Designing a minibinder against a class II aldolase/adducin domain

The surface covered by this binder was made of the target's N-terminus and nearby stretches of helix and strand, with several aromatic side chains and a lysine among them. The target was a class II aldolase/adducin N-terminal domain-containing protein from unclassified Elusimicrobiota.

Target sequence, possibly one domain of that protein: MFSDIIKYCKELYFQGTNNSHSGNVSYCKGNKIYITRHGARMGDLSFKDFIVVNLEDEKKDQNASVEVNVHREIYIANPDVKTIIHAHPPHAIALSLSFDKIIPIDVEGNHYLPEIPIVAEVEKLPEYLCKYKIVLVKGHGSFAAGKDFEEVYLYTSVCESASKILILNNSVKSGGSGC

Starting minibinder, 73 residues long: HRSRADRSPAAERELQRIARAMRRLLRRRFRGRSTAADERRLDTLMLRLFDILDSGEDKDRLYDRVEREARRR

Backbone model:
């Protein structure tokens, strides 16, 4: 699981879905959340980049970052979720600035993610991730939630690919030089 | 924040067992001989390490020591 997290986050970095210091990733087991520390390099993670916080004992974690609390609230609201990836997919973020949702037009994107909602604030994530596999926060990034890292990596990768295709297709239709 | 002095003797023996196993598995990784089963076992040991060590500093210090030992030769 740590080795899988490190591998998938490195792949997202090489795909350009995250830059060197953006995003975070977590795993929930029992009453524990294992999450990347603030400032971790997502393309070069090691075991030392992970911290542990309690799922239900917030008083012990009073100094927890805002980012840790976002992951915690998602897990509390969604007991079947065991893994969260927060990424900064640039094409998805670009679309999030102008729209309220993304509807992929490519076959793969439409199959896996027929609708990608965009919310204004992180406080909406627990509710939306009850119904959706991945949600964008306007101008910020994506939160994918699921049962394992292969699943949330897939949704994150497909979200960015579908967004890029939408942008490129619009460029071709408007006579841009997308060649 | 937890110090080494707060752990029971049983927890300390468990830590030593984990450290030895991690060193062997990391050595296999650094020599390019790690299998998928080796990586899964390493993950299990790392999770157990989190259960025993409440301090991130103690966890990092133990991992650094084990990693250095695994890289020798």
């Amino acid at each position: 699981m740590f080795s899988d997290i490190i591998k998938y986050c490195k792949e997202l970095y090489f795909q350009g879905t995250n830059n060197s210091h953006s995003g975070n990733v977590s795993y929930c087991k029992g009453n524990k959340i294992y999450i990347t520390r603030h400032g971790a390099r997502m393309g070069d993670l090691s075991f030392k980049d992970f911290i542990v916080v309690n799922l239900e004992d917030e008083k012990k974690d009073q100094n927890a970052s805002v980012e840790v609390n976002v992951h915690r609230e998602i897990y509390i609201a969604n007991p079947d979720v065991k893994t969260i990836i927060h990424a900064h997919p640039p094409h998805a973020i670009a679309l999030s600035l102008s729209f309220d949702k993304i509807i992929p037009i490519d076959v793969e994107g439409n199959h896996y993610l027929p609708e990608i909602p965009i919310v204004a604030e992180v406080e909406k994530l627990p509710e939306y991730l009850c119904k959706y596999k991945i949600v964008l926060v306007k101008g910020h990034g994506s939160f994918a939630a699921g049962k394992d890292f292969e699943e949330v990596y897939l949704y994150t990768s497909v979200c960015e690919s579908a967004s890029k295709i939408l942008i490129l297709n619009n460029s071709v239709k408007s006579g841009g030089s997308g060649c | 924040h937890r110090s080494r002095a707060d752990r029971s003797p049983a927890a300390e023996r468990e830590l030593q067992r984990i450290a030895r196993a991690m060193r062997r598995l990391l050595r296999r990784r650094f020599r390019g001989r790690s299998t998928a089963a080796d990586e899964r076992r390493l993950d299990t040991l790392m999770l157990r390490l989190f259960d025993i060590l409440d301090s991130g500093e103690d966890k990092d210090r133990l991992y650094d020591r084990v990693e250095r030992e695994a890289r020798r030769r």

The binder's second and third helices lay against target Met1, Phe2, Ser3, Tyr34, Phe47, Lys48, Phe50, Ile51 and Val52. All structures and changes in binding described here were predicted by a computational model, and none was observed experimentally. Each variant was made by mutating the best binder so far, called the parent, and was compared with it.

The first variant changed Asp43 to Glu and Asp64 to Trp. Asp43 had hydrogen-bonded to the backbone of target Met1, Phe2 and Ser3 and to the serine's side chain, while Asp64 had formed a salt bridge with target Lys48. The variant was a poorer predicted binder, with no reliable placement on the target. Either the longer acid or the loss of a charge pair could have been responsible.

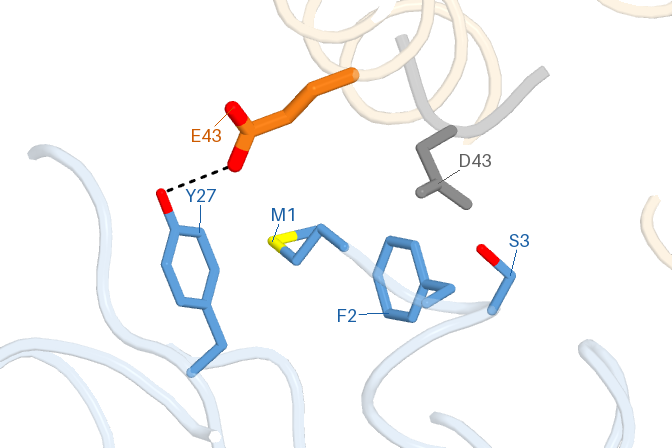
Asp43 to Glu beside target Met1, Phe2, Ser3 and Tyr27, with the old side chain gray, the new one orange and target residues blue. Here and below, any dashes link polar atoms that lie close in one sampled model; the text counts only contacts that most of the models share.

Next came Phe50 to Val with Tyr63 to Met. The binder's Phe50 had rested against target Phe2, Tyr34, Phe47, Phe50, Ile51 and Val52, and Tyr63 against target Phe47 and Lys48. This pair came out behind in the prediction, and its position was uncertain. Removing both rings probably left hydrophobic surface poorly covered.

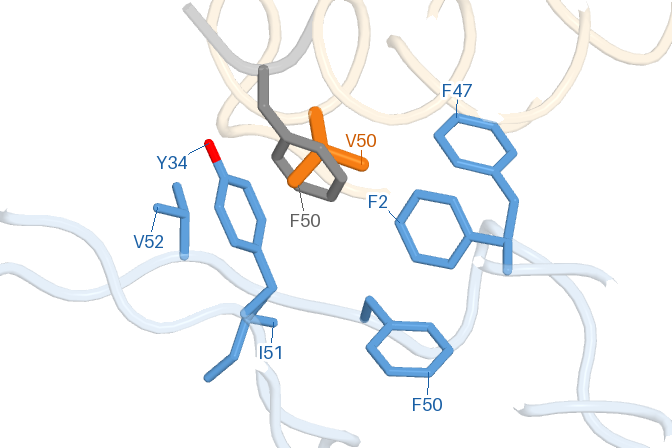
Binder Phe50 to Val among target Phe2, Tyr34, Phe47, Phe50, Ile51 and Val52.

Arg41 to Gln was combined with Lys59 to Tyr. Arg41 had no lasting contact, whereas Lys59 had touched target Phe47 and hydrogen-bonded to the backbone of target Phe50. By the model, this variant was less likely to bind. No dependable complex emerged, and the effects of the two mutations could not be separated.

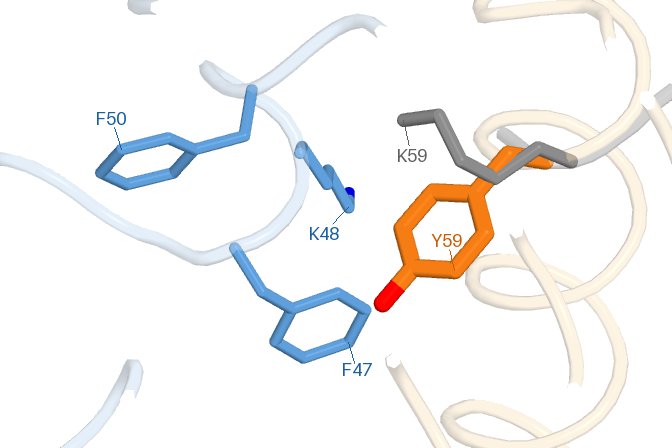
Lys59 to Tyr near target Phe47, Lys48 and Phe50.

Binder Phe50, the ring lying against target Phe2, Tyr34 and their neighbors, was then changed alone to Gln. The result was a poorer predicted binder without a settled orientation. A polar amide was probably ill suited to so nonpolar a patch.

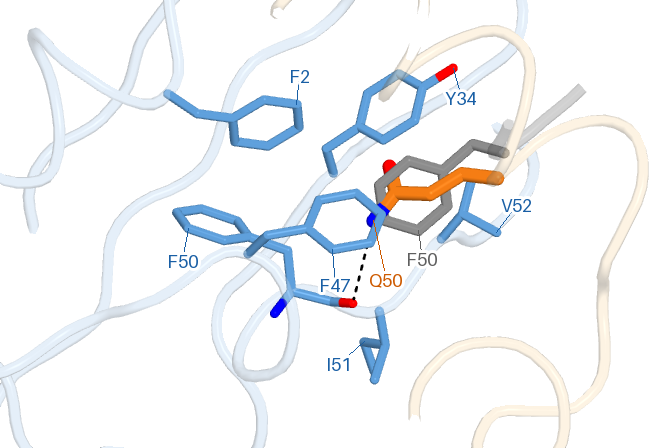
Binder Phe50 to Gln with target Phe2, Tyr34, Phe47, Phe50, Ile51 and Val52.

Lys59 to Glu and Tyr63 to Phe altered two residues that had both touched target Phe47. The variant fell behind in the prediction, and its contacts could not be trusted. Glutamate cannot donate a hydrogen bond to the target backbone as lysine can, which was a plausible cause, though the missing tyrosine hydroxyl may also have mattered.

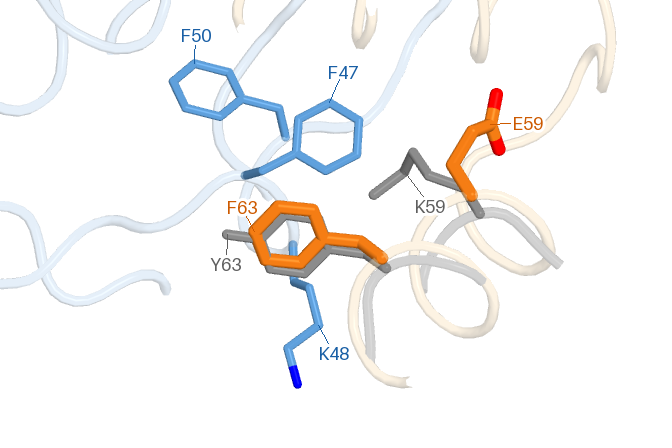
Lys59 to Glu and Tyr63 to Phe, overlaid on the parent's pose, near target Phe47, Lys48 and Phe50.

Asp43 to Asn and Lys59 to Ala changed the residues bonded to the target backbone at its N-terminus and its Phe50, respectively. The model made this variant far less likely to bind and found no convincing arrangement for it. Disturbing both polar anchors at once may have explained the large drop.

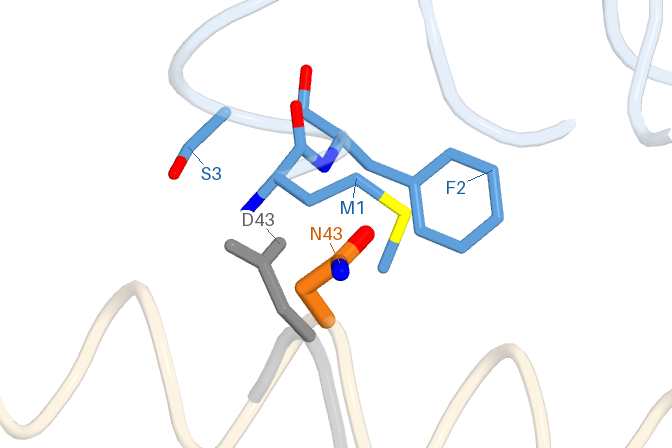
Asp43 to Asn, overlaid on the parent's pose, beside target Met1, Phe2 and Ser3.

Binder Phe50 to Asp again replaced the ring that met the target's aromatic and aliphatic cluster. It came out behind in the prediction, with no clear binding geometry. Burying a carboxylate is costly, but since glutamine had also fared poorly, loss of the ring was the simpler shared explanation.

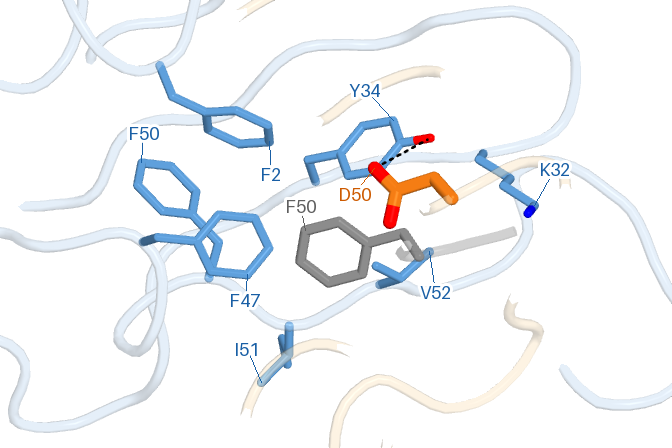
Binder Phe50 to Asp among target Phe2, Lys32, Tyr34, Phe47, Phe50, Ile51 and Val52.

Arg29 to Glu, in the first helix, was paired with Leu42 to Met, in the second. Neither old residue had touched the target consistently. This variant was a far better predicted binder and became the parent. Met42 now lay against target Phe47, while Glu29 made no steady contact. Binder Leu49, Phe50 and Lys59 lost contact with target Phe47, and Lys59 gained a hydrogen bond to the backbone of target Lys48. Methionine's longer, flexible side chain may have reached the ring more easily, although a charge effect from Glu29 could not be excluded.

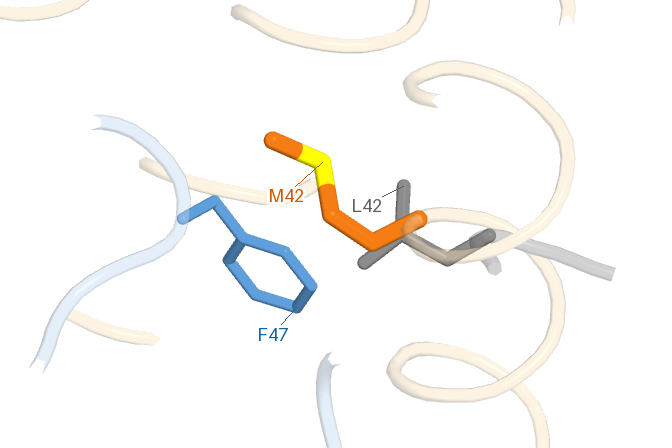
Leu42 to Met beside target Phe47.

The next mutations were Glu39 to Leu and Tyr63 to Trp. Glu39 had only grazed target Ser3 and Phe47, and Tyr63 had leaned on target Phe47 and Lys48. The variant came out ahead in the prediction, and both mutations were carried forward. Leu39 packed against target Phe47, and Trp63 kept the tyrosine's partners. Together they probably gave that ring more nonpolar cover.

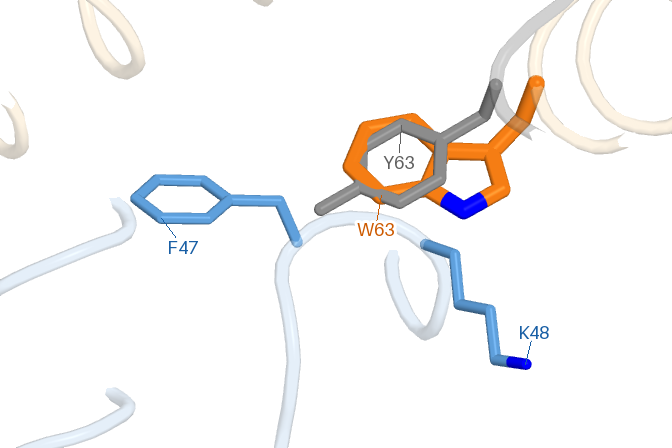
Tyr63 to Trp beside target Phe47 and Lys48.

Asp43, still hydrogen-bonded to the target's first residues, was changed alone to Ala. This made a far poorer predicted binder that could not be placed reliably. Backbone NH groups at the start of a helix lack their usual partners, so the aspartate had probably capped the target's helix, which a methyl group cannot do.

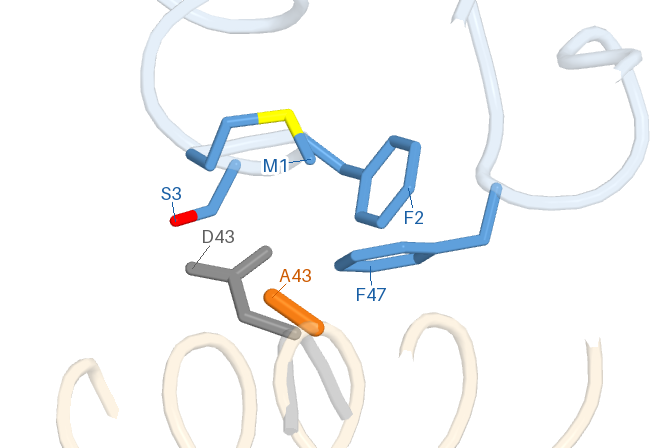
Asp43 to Ala, overlaid on the parent's pose, with target Met1, Phe2, Ser3 and Phe47.

Leu39 to Tyr came with Met46 to Leu. Leu39 had touched target Phe47, and Met46 both target Phe2 and Phe47. The variant was less likely to bind, by the model. Both new residues kept those partners, and Tyr39 also reached target Ser3, so the contacts did not explain the decline.

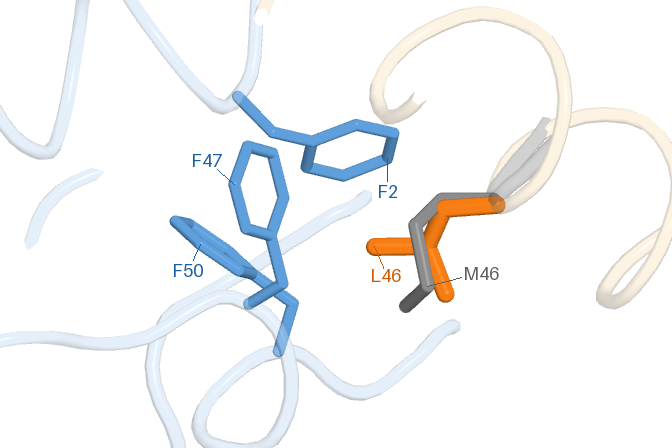
Met46 to Leu near target Phe2, Phe47 and Phe50.

Another variant joined Met46 to Glu with Asp51 to His. Met46 had lain against target Phe2 and Phe47, while Asp51 had just brushed target Lys32. The prediction put it far behind the parent and gave no trustworthy complex. A charge beside two phenyl rings was the likelier cause, though it was not tested alone.

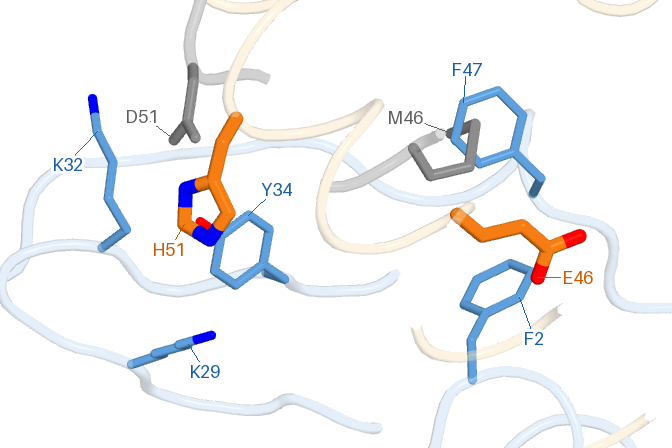
Met46 to Glu and Asp51 to His with target Phe2, Lys29, Lys32, Tyr34 and Phe47.

Met46 to Val changed only the residue touching those same two rings. It was a poorer predicted binder. Val46 still met both, but binder Asp43 no longer packed against target Phe2 and Ser3. The short, branched side chain may have shifted how the helix sat against the target's N-terminus.

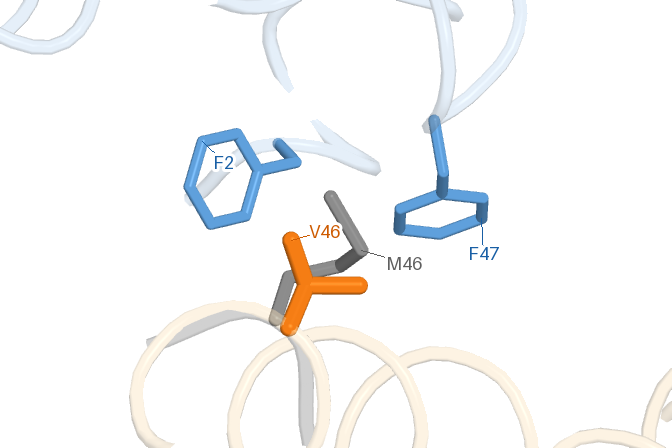
Met46 to Val beside target Phe2 and Phe47.

Binder Leu47, which had contacted target Met1, Phe2 and Tyr34, was changed to Phe. The variant came out about level in the prediction, and the parent was retained. The ring kept those contacts and added target Tyr27, suggesting room for a larger residue but little benefit from it.

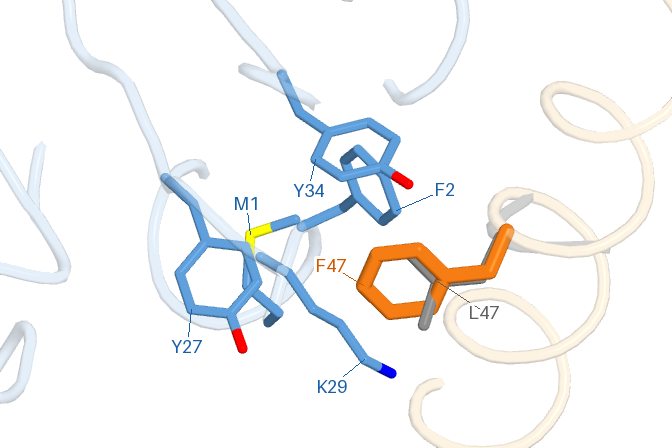
Binder Leu47 to Phe among target Met1, Phe2, Tyr27, Lys29 and Tyr34.

Arg4 to Ala, in a loop, and Glu69 to Ala, in the third helix, replaced residues with no stable target contact. By the model, the variant was about as likely to bind as the parent, and it was not kept. The alanines likewise stayed off the target, consistent with that result.

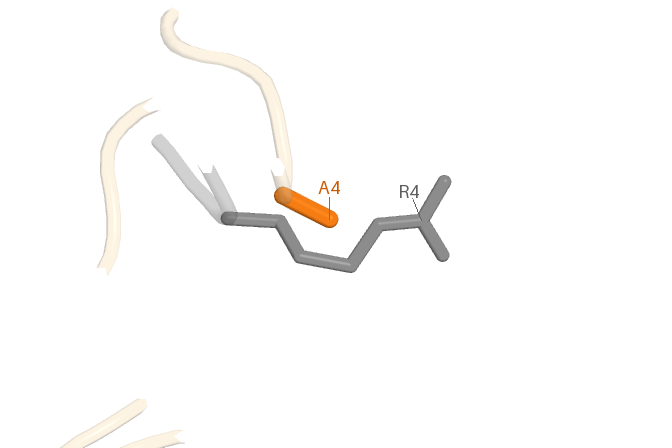
Arg4 to Ala, with no target residue near enough to draw.

Binder Phe50 to Val was then paired with Lys59 to Ile. The ring had covered target Phe2, Tyr34, Phe50, Ile51 and Val52, and the lysine had bonded to the backbone of target Lys48 and Phe50. This was a far poorer predicted binder, with an unresolved position. Reduced packing and the loss of a hydrogen-bond donor may both have contributed.

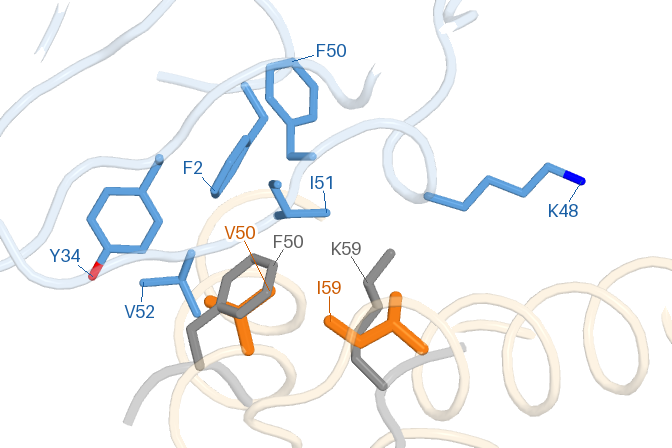
Binder Phe50 to Val and Lys59 to Ile with target Phe2, Tyr34, Lys48, Phe50, Ile51 and Val52.

Lys59 to Tyr, made alone, replaced the same link to the backbone of target Lys48 and Phe50. The variant was more likely to bind, by the model, and became the parent. Tyr59 kept only the bond to target Phe50. Elsewhere, binder Ser55 now touched target Ile51 and hydrogen-bonded to the backbone of target Val52, and binder Asp60 formed a salt bridge with target Arg37. The benefit therefore seemed to come from a resettling of this region. The same mutation had come out behind alongside Arg41 to Gln, so either that companion or the different parent presumably accounted for the contrast.

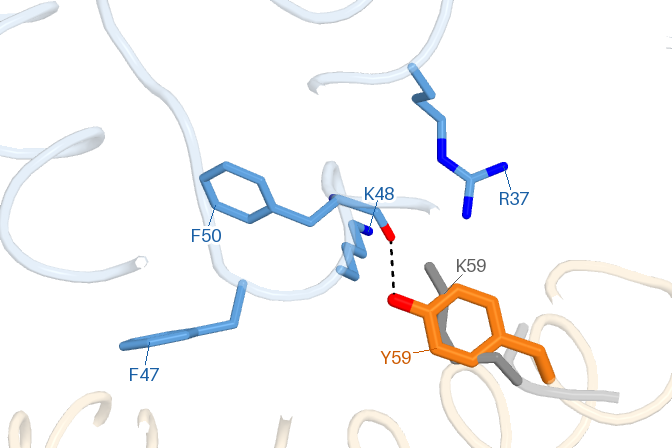
Lys59 to Tyr near target Arg37, Phe47, Lys48 and Phe50.

That variant was the best overall, a far better predicted binder than the start, with a confidently modelled interface. It carried Arg29 to Glu, Glu39 to Leu, Leu42 to Met, Lys59 to Tyr and Tyr63 to Trp.

Final sequence: HRSRADRSPAAERELQRIARAMRRLLRREFRGRSTAADLRRMDTLMLRLFDILDSGEDYDRLWDRVEREARRR

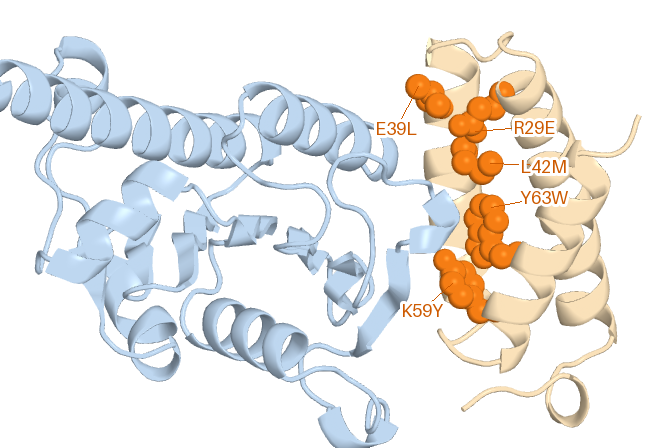
The final complex, with the target pale blue, the binder pale orange and side chains that differ from the start as orange spheres.

For this target, the predictions favored a hydrophobic face held by hydrogen bonds to the target backbone. The clearest preferences were a short acid, Asp43, at the target's N-terminus, an aromatic ring at binder position 50 against target Phe2, Tyr34 and the Phe50 to Val52 strand, and a flexible Met46 against target Phe2 and Phe47. They also favored surrounding target Phe47 with binder Leu39, Met42 and Trp63, although each arrived as half of a pair. Binder position 47 accepted leucine or phenylalanine. Position 59 did best with a hydrogen-bond donor, tyrosine in the final setting, where binder Asp60 and Glu67 paired with target Arg37 and Lys48, respectively.

The predictions disfavored removing the binder's Asp43, putting polar residues at its position 50 and shortening Met46 to valine. With less certainty, because the evidence came from paired mutations, they also argued against valine at 50, leucine or glutamate at 46, and side chains at 59 that could not donate a hydrogen bond.